# Mutating a nanobody against nucleoside 2-deoxyribosyltransferase

Target, nucleoside 2-deoxyribosyltransferase (possibly one domain of it): MNNNLIYICSPYRGEVERNLEYARELTRLALDNSFVPITPHLYLTQVVNDEDRRERERGMSAGKELLQHCKYILIGSRYGLSEGMLEEIKLAMQYEKIELAPSKDGKLIVVYGGQQE

Starting binder, a 122-residue nanobody: QVQLQESGGGLVQAGGSLRLSCAASGNTEGILYTGWYRQAPGKEREFVAGITRRGGIFYADSVKGRFTISRDNAKNTVYLQMNSLKPEDTAVYYCAVLARLPGDPDRVESYWGQGTQVTVSS

Structure prediction before any mutation:
Amino acid sequence: MNNNLIYICSPYRGEVERNLEYARELTRLALDNSFVPITPHLYLTQVVNDEDRRERERGMSAGKELLQHCKYILIGSRYGLSEGMLEEIKLAMQYEKIELAPSKDGKLIVVYGGQQE
Amino acid sequence: QVQLQESGGGLVQAGGSLRLSCAASGNTEGILYTGWYRQAPGKEREFVAGITRRGGIFYADSVKGRFTISRDNAKNTVYLQMNSLKPEDTAVYYCAVLARLPGDPDRVESYWGQGTQVTVSS
């Protein structure tokens, strides 16, 4: 089975409005490159209570499960690598996901640890 | 299998400078990324600056132009030069690495130092 699912790895907490806009940008970029983007922090965050530790853990666990089903991870490092992103990148490497990052010409390039090869 | 030791924190007046060090030991040849993070009381730990194995460098917006990350590969040490310090830079600063496990190149783990306190008085 050919799997074009790509997990969108970018920050959420902190500058939330900025981070959501970046997540939308990455999601559109993935679509433009014929991938099927999975961007949990665009929707799970609308239905879990971030102030409730158990609900936040459930959202994070759901995101990690979605990552397991993706063949690819798109690492958006424009604003650095948040602690949550480090955990997702670690899992992506452990699950042998193909790591991609945006290039300046609107394409996706293979990277390693968030750095262009 | 990577141990991290932060040093260089302390008390400094606003406008002053400090240089933090993150010395790595153990199986350091597998290190892919080193980053600095900070946590002020009552706040979440936040990204400050990072450097990749191939030399990519990233800064949080709040520190751009004031902080500089660098690396000395001979010493397995990553530095954070902090200039023009402000009271809001007060936090415990942590270094973290992503590193490939020895003997299993498909396994990656994160390692964290114990943290070093930076206090900027007004």
């Amino acid at each position: 089975m050919n799997n074009n699912l790509i997990y969108i790895c970018s920050p959420y907490r902190g500058e939330v409005e900025r981070n959501l806009e970046y997540a939308r940008e990455l999601t559109r970029l993935a679509l433009d490159n014929s991938f099927v983007p999975i961007t949990p922090h665009l929707y799970l965050t609308q239905v879990v209570n971030d102030e409730d530790r158990r609900e936040r853990e459930r959202g994070m666990s759901a995101g990690k499960e979605l990552l397991q089903h993706c063949k690819y991870i798109l690492i958006g490092s424009r604003y650095g690598l948040s602690e949550g992103m480090l955990e997702e990148i670690k899992l992506a490497m452990q699950y042998e996901k193909i790591e991609l990052a945006p290039s300046k010409d609107g394409k996706l390039i293979v990277v390693y640890g968030g750095q262009q090869e | 299998q990577v141990q991290l030791q932060e040093s260089g924190g302390g008390l400094v007046q606003a406008g002053g400078s400090l240089r933090l060090s993150c010395a790595a030991s153990g199986n350091t040849e597998g290190i892919l990324y080193t980053g600095w993070y900070r946590q002020a009381p009552g706040k979440e730990r936040e990204f400050v600056a990072g450097i990749t194995r191939r030399g990519g460098i990233f800064y949080a917006d709040s520190v751009k132009g004031r902080f500089t990350i660098s690396r000395d590969n001979a010493k397995n040490t990553v530095y954070l030069q902090m200039n023009s310090l402000k009271p809001e830079d007060t936090a415990v600063y942590y270094c973290a690495v992503l590193a490939r496990l020895p003997g299993d190149p498909d396994r990656v783990e994160s390692y964290w130092g114990q943290g070093t306190q930076v206090t900027v008085s007004s």

The target site combines a helical stretch from Glu83 to Gln94, loop residues such as Ser77, Gly80 and Leu81, and strand residues including Glu99 and Tyr112. The nanobody meets it with all three CDR loops and part of its framework. Numbering runs sequentially along each chain and follows no antibody scheme.

All structures and binding changes here come from a computer model judging predicted interfaces, with nothing measured. Each step makes one mutation in the binder and compares it with the incumbent, the best design so far.

## Step 1: Ser110 to His

Changing Ser110 to His in CDR3 is predicted to be very harmful. The serine only grazes target Lys90, and with histidine the model cannot place the binder reliably. There may be too little room for a ring here, though that is an inference. The starting design remains the incumbent.

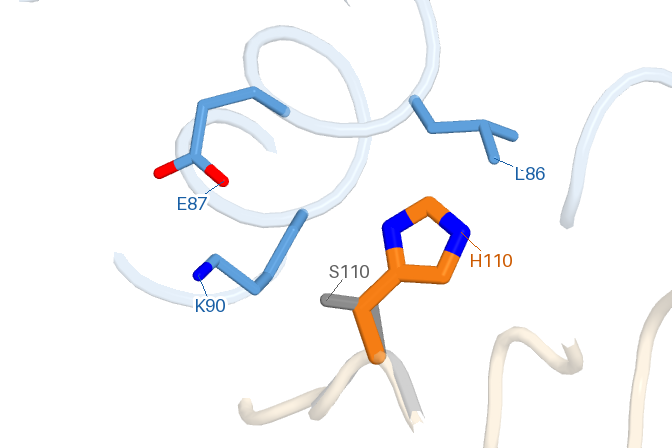
Ser110 to His, overlaid on the earlier pose near target Leu86, Glu87 and Lys90, with the old side chain gray, the new one orange and target residues blue. Dashes in these pictures mark polar contacts in a single prediction; the discussion ignores those that don't recur across predictions.

## Step 2: Gly56 to Arg

With Gly56 to Arg in CDR2, the modelled interface improves. Glycine makes no lasting contact, whereas arginine reaches out to hydrogen bond with target Ser77. The binder's Arg54 also gains a salt bridge to target Glu117. The added reach and polar contacts plausibly explain the gain, and this variant becomes the incumbent.

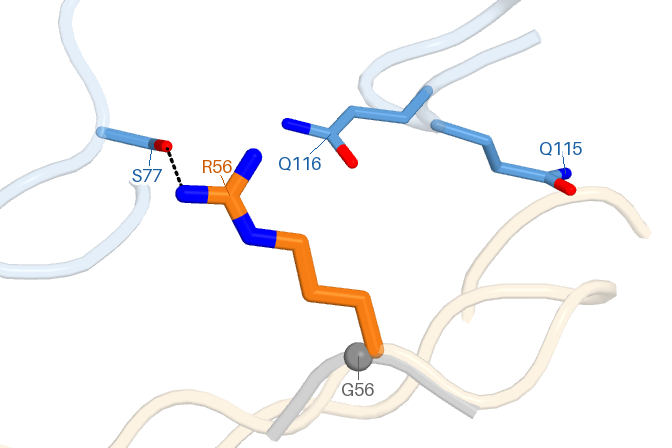
Gly56 to Arg, with target Ser77, Gln115 and Gln116.

## Step 3: Arg100 to Ile

Arg100 to Ile, in CDR3, is predicted to impair binding severely. In the incumbent, this arginine just brushes target Met93. Isoleucine has no consistent contact, the binder moves, and its Arg54 loses the salt bridge to target Glu117. Such a light contact hardly accounts for the loss, so arginine may also support the loop's shape. The mutation is dropped.

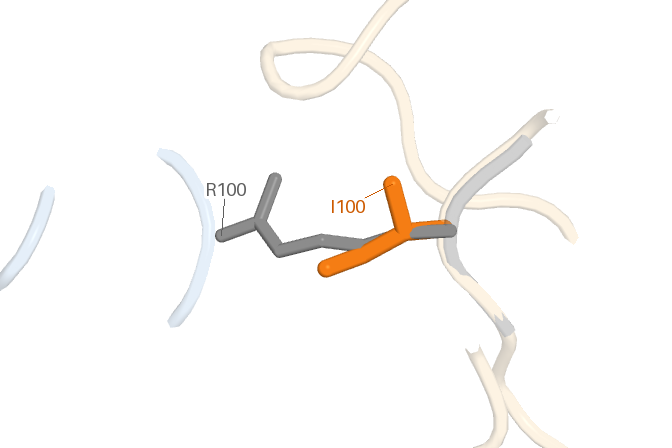
Arg100 to Ile, with the old binder overlaid on the new pose and no target residue near enough to draw.

## Step 4: Thr52 to Ser

Swapping Thr52 to Ser in CDR2 is predicted to be harmless. Threonine rests against target Gln115, and serine, one methyl group smaller, gives up that contact. It apparently contributes little, and the incumbent stays.

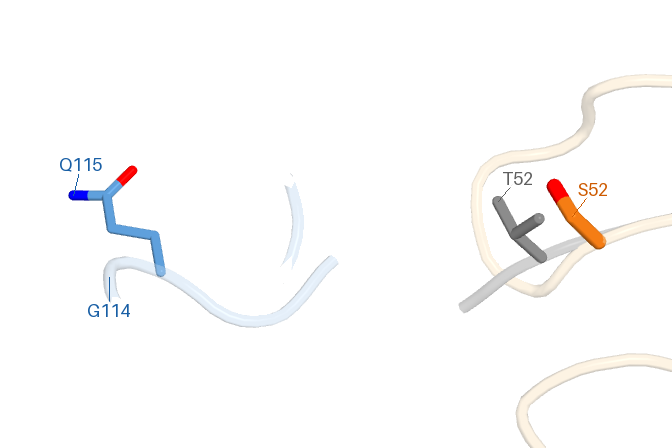
Thr52 to Ser, with target Gly114 and Gln115.

## Step 5: Arg54 to Tyr

The modelled interface holds steady with Arg54 to Tyr in CDR2. Arginine lies against target Glu117 and forms a salt bridge with it. Tyrosine cannot pair charges, but its ring spreads across Gly114, Gln115 and Glu117 at the target's tail. Broader packing seems to offset the lost bridge, and Arg54 is retained.

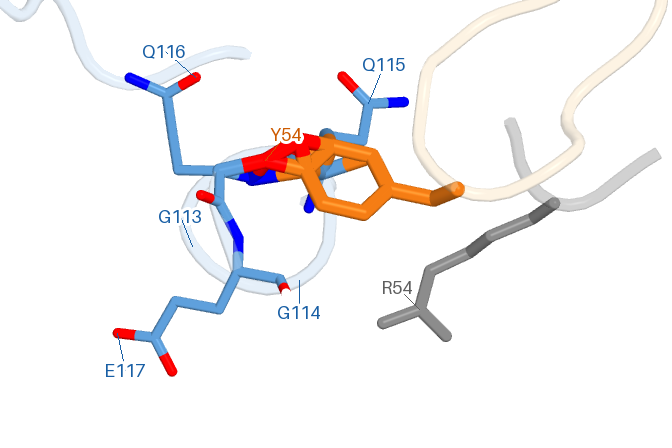
Arg54 to Tyr, beside target residues Gly113 to Glu117.

## Step 6: Val108 to Ser

Val108 to Ser, in CDR3, leaves predicted binding about the same. Valine touches target Met93 and makes a backbone hydrogen bond to target Gln94. The serine variant docks differently and hydrogen bonds to target Glu83 instead. Because the pose differs, this does not show that serine could do valine's job in place. Val108 stays.

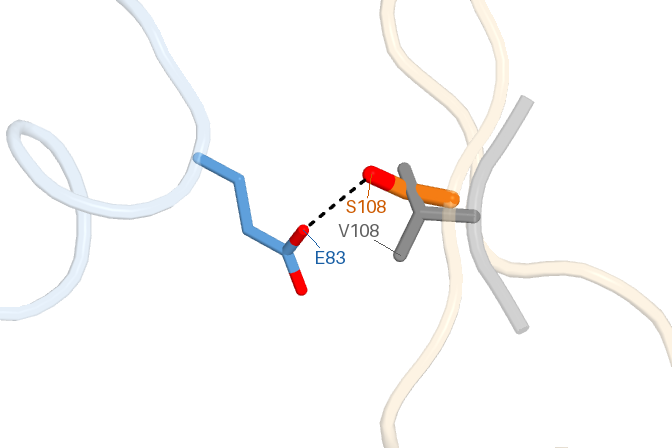
Val108 to Ser, with target Glu83 and the old binder overlaid on the new pose.

## Step 7: Leu98 to Val

The modelled interface deteriorates sharply with Leu98 to Val in CDR3. Leucine sits against target Leu86, while the shorter valine scarcely reaches it. Both are hydrophobic, so the likely problem is fit, since valine branches nearer the backbone and would leave a gap. The incumbent keeps Leu98.

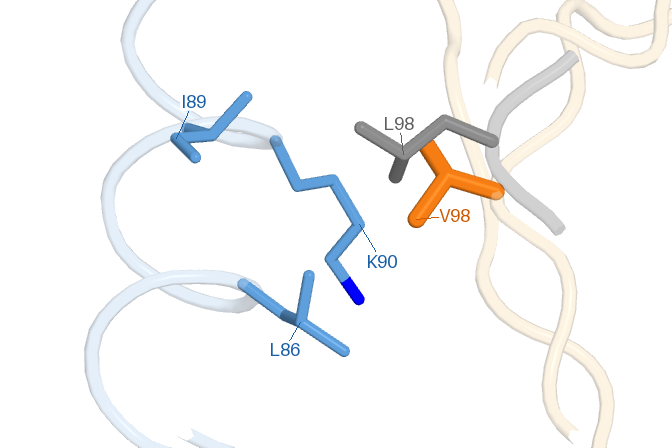
Leu98 to Val, with target Leu86, Ile89 and Lys90.

## Step 8: Arg100 to Val

Arg100 to Val is predicted to be harmful, though less so than isoleucine. The light touch on target Met93 again disappears with nothing to replace it. Both substitutes are short, uncharged and beta-branched, which suggests that this CDR3 position benefits from arginine's length, flexibility or charge. Arg100 stays.

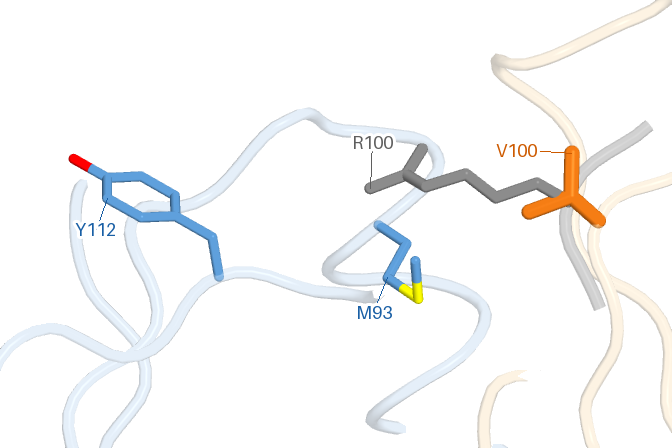
Arg100 to Val, with target Met93 and Tyr112.

## Step 9: Leu98 to Arg

Leu98 to Arg is predicted to impair binding greatly. Leucine's contact with target Leu86 gives way to a complex with no dependable arrangement. Arginine has ample length, but burying its charge against a hydrocarbon side chain would be costly. Together with valine, this suggests the position needs both reach and nonpolar character. The mutation is discarded.

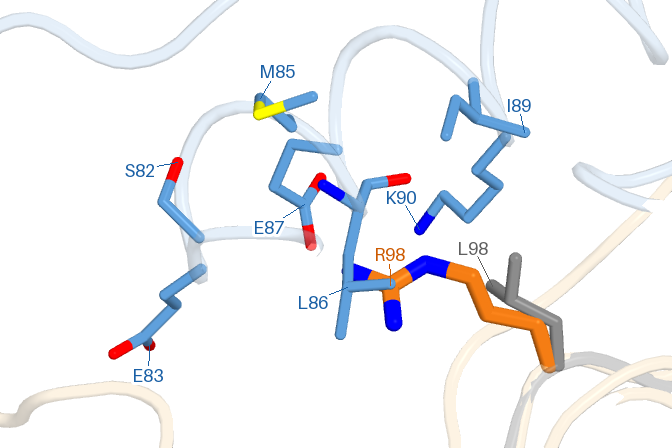
Leu98 to Arg, overlaid on the earlier pose near target Glu83, Leu86, Ile89 and Lys90.

## Step 10: Arg53 to Thr

Arg53 to Thr, in CDR2, is predicted to be neutral. Neither side chain engages the target consistently in this design, so there is little to lose or gain. The incumbent carries on with Arg53.

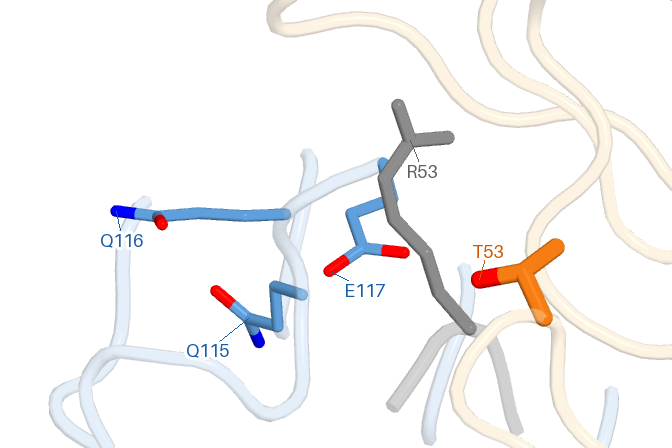
Arg53 to Thr, with target Gln115, Gln116 and Glu117.

## Step 11: Phe58 to Tyr

Predicted binding hardly changes with Phe58 to Tyr in CDR2. Phenylalanine lies on target Ser77 and Gly80. In a shifted pose, tyrosine lies on Ser77 and Leu81, and hydrogen bonds to target Glu99.

Elsewhere, binder Arg56 trades its hydrogen bond to target Ser77 for a salt bridge to Glu99, and binder Leu98 picks up target Lys90. Binder Glu44 and Asp61 lose their respective contacts with target Arg13 and Arg18. Gains and losses appear to cancel, so Phe58 stays.

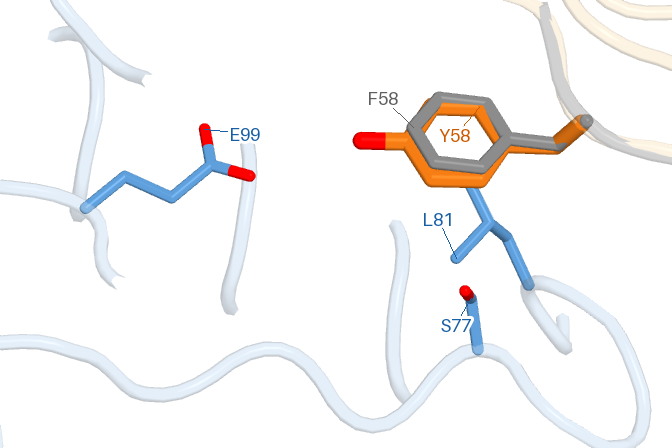
Phe58 to Tyr, with target Ser77, Leu81 and Glu99 and the old binder overlaid on the new pose.

## Step 12: Tyr33 to Ala

Tyr33 to Ala, in CDR1, is predicted to be highly harmful. The tyrosine ring covers target Leu81 and Leu86, and with only a methyl group left, the model finds no convincing way to dock the binder. Covering these leucines looks central to the interface. The incumbent is unchanged.

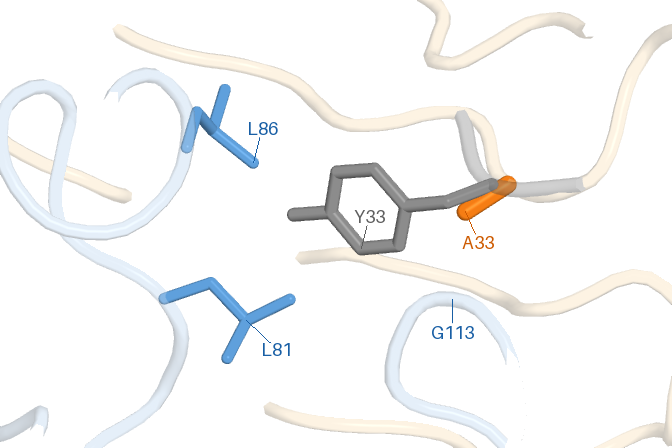
Tyr33 to Ala, overlaid on the earlier pose with target Leu81, Leu86 and Gly113.

## Step 13: Thr28 to Ile

Thr28 to Ile, in CDR1, is predicted to be helpful. Neither residue has a regular contact with the target. Elsewhere, binder Asp61 loses its salt bridge to target Arg18, and binder Asp106 no longer sits close to the similarly charged target Glu96. Less repulsion might help, but the contacts do not clearly explain the gain. Ile28 joins Arg56 in the new incumbent.

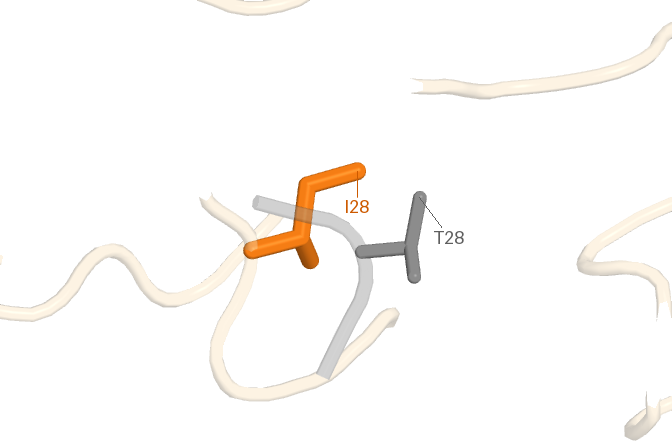
Thr28 to Ile, with the old binder overlaid on the new pose and no target residue within drawing range.

## Step 14: Tyr33 to Glu

With Tyr33 to Glu, the modelled interface deteriorates. Glutamate keeps the contact with target Leu86 but loses Leu81, and the binder shifts. Binder Arg53 gains contact with target Met93 and a salt bridge to Glu99, binder Arg54 meets target Val111, and binder Arg56 loses its hydrogen bond to target Ser77. The additions apparently cannot make up for replacing a ring with a charge on a hydrophobic patch. The mutation is dropped.

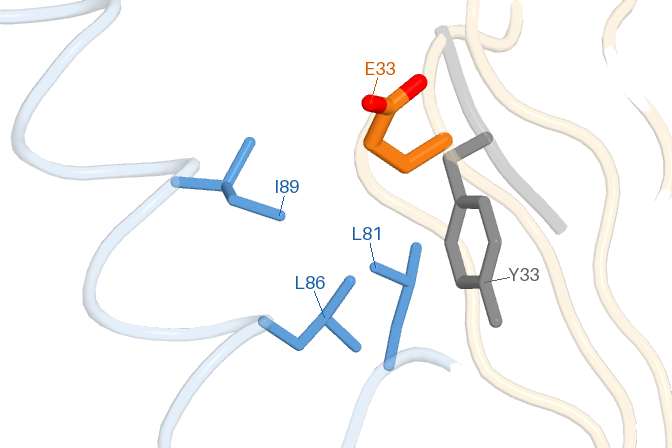
Tyr33 to Glu, with target Leu81, Leu86 and Ile89.

## Step 15: Tyr33 to Arg

Tyr33 to Arg is predicted to impair binding badly. Where tyrosine covers target Leu81 and Leu86, arginine leaves the binder's placement uncertain. Since both charges fare poorly, as does tiny alanine, the patch seems to call for a large, uncharged surface. The incumbent stands.

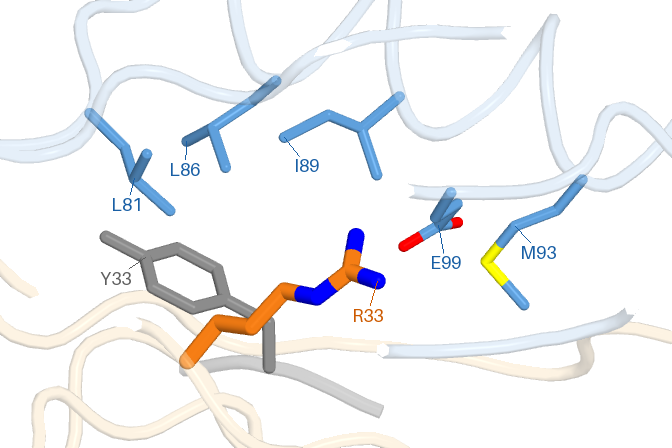
Tyr33 to Arg, with target Leu81, Leu86, Ile89, Met93 and Glu99.

## Step 16: Tyr33 to Phe

Tyr33 to Phe is predicted to improve binding. The ring still covers target Leu81 and Leu86, now without a hydroxyl that may be awkward to bury beside them. Binder Arg56 exchanges its hydrogen bond to target Ser77 for a salt bridge to Glu99, and binder Arg100 gains a hydrogen bond to the backbone of target Met93. All four substitutions here fit a preference for a bulky, nonpolar side chain. Phe33 is carried forward.

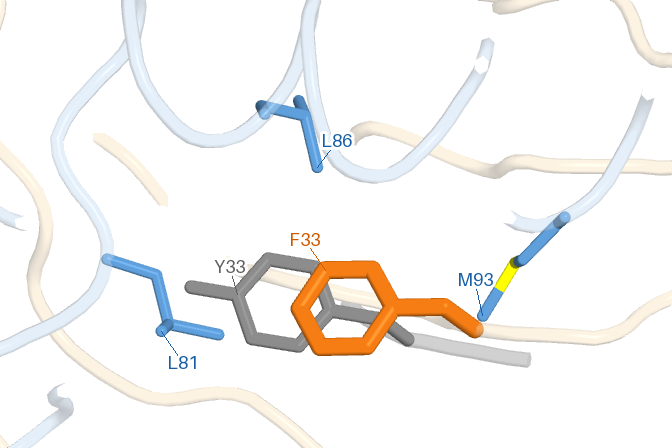
Tyr33 to Phe, with target Leu81, Leu86 and Met93.

## Step 17: Thr52 to Leu

The modelled interface improves with Thr52 to Leu. By this point threonine has no persistent target contact, while leucine reaches target Met93, a good nonpolar partner. Next door, binder Arg53 now lies against target Met93 and Tyr112 and forms a salt bridge with Glu99.

The neutral serine swap fits this picture, as both small polar residues probably fall short of the methionine. The gain may come from leucine itself, from the recruited arginine, or from both. This variant becomes the incumbent.

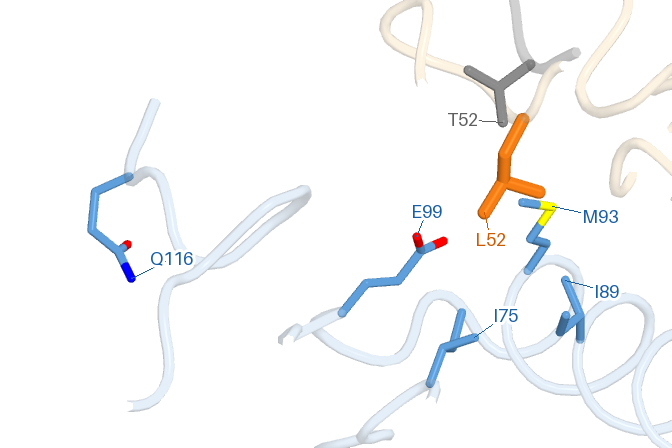
Thr52 to Leu, with target Ile75, Ile89, Met93, Glu99 and Gln116.

## Step 18: Asp106 to Phe

Asp106 to Phe, in CDR3, is predicted to be harmless, with no real gain. The backbone hydrogen bond to target Gln94 survives, as it needs no particular side chain. The ring adds contact with target Glu96, but a charged loop residue probably offers it little hydrophobic benefit. Asp106 stays.

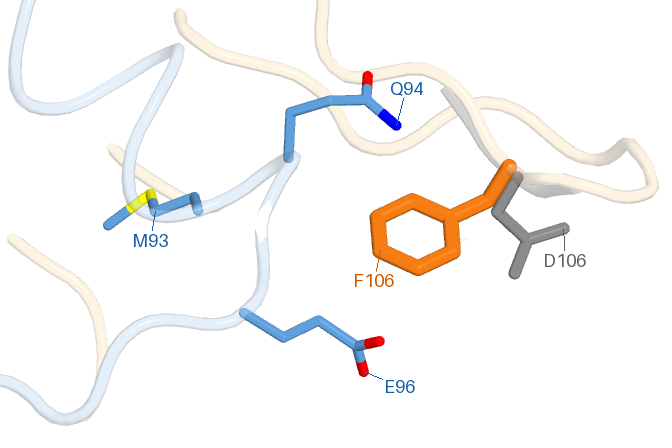
Asp106 to Phe, with target Met93, Gln94 and Glu96.

## Step 19: Arg53 to Lys

Arg53 to Lys is predicted to be harmful. Lysine keeps the positive charge but holds none of arginine's contacts with target Met93, Tyr112 and Glu99, and binder Leu52 loses Met93 too. Arginine's flat guanidinium group can pack and make several hydrogen bonds at once, which likely matters here.

Threonine was tolerated in step 10, when Arg53 was not engaging the target, so a position's importance can apparently change with its neighbors. The incumbent keeps Arg53.

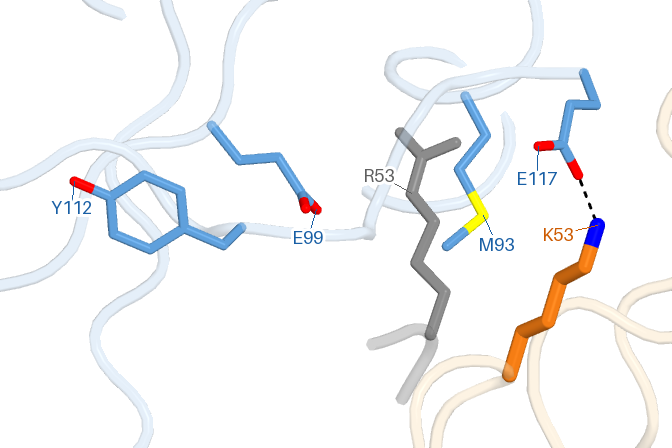
Arg53 to Lys, with target Met93, Glu99, Tyr112 and Glu117.

## The final design

The best design overall is the one from step 17, carrying Thr28 to Ile, Tyr33 to Phe, Thr52 to Leu and Gly56 to Arg. It is predicted to bind far better than the start, and its interface is modelled with confidence.

Final sequence: QVQLQESGGGLVQAGGSLRLSCAASGNIEGILFTGWYRQAPGKEREFVAGILRRGRIFYADSVKGRFTISRDNAKNTVYLQMNSLKPEDTAVYYCAVLARLPGDPDRVESYWGQGTQVTVSS

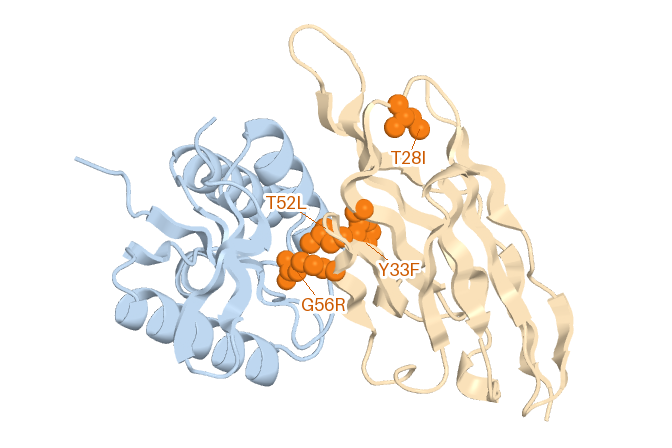
The whole final complex, with the target pale blue, the binder pale orange and side chains that differ from the start as orange spheres.

## What this target wants from a binder

The predictions favor close, nonpolar cover of target Leu81 and Leu86. On the binder, that means an aromatic ring at 33, with Phe ahead of Tyr, and a full-length leucine at 98. Binder Tyr37, Phe47 and Phe58 surround this patch, and Tyr works about as well at 58. Framework Arg45 and Trp112 meet target Glu83, though they, like Tyr37 and Phe47, were never varied.

Target Met93 is a second hub. The predictions favor a hydrophobic residue long enough to reach it from binder position 52, and arginine at 53 to lie against it while pairing with target Glu99. Arginine is also preferred at binder position 100, where it ends up hydrogen bonding to the Met93 backbone. Arg beats Gly at 56, although its partner varies and is finally target Val111. Ile28 is favored for unclear reasons, while binder positions 54, 106 and 108 each tolerate the one substitution tried.

The changes to avoid, according to the model, are shrinking or charging binder positions 33 and 98, putting Ile or Val at 100, placing His at 110, and treating Lys as a stand-in for Arg53 once that residue is engaged.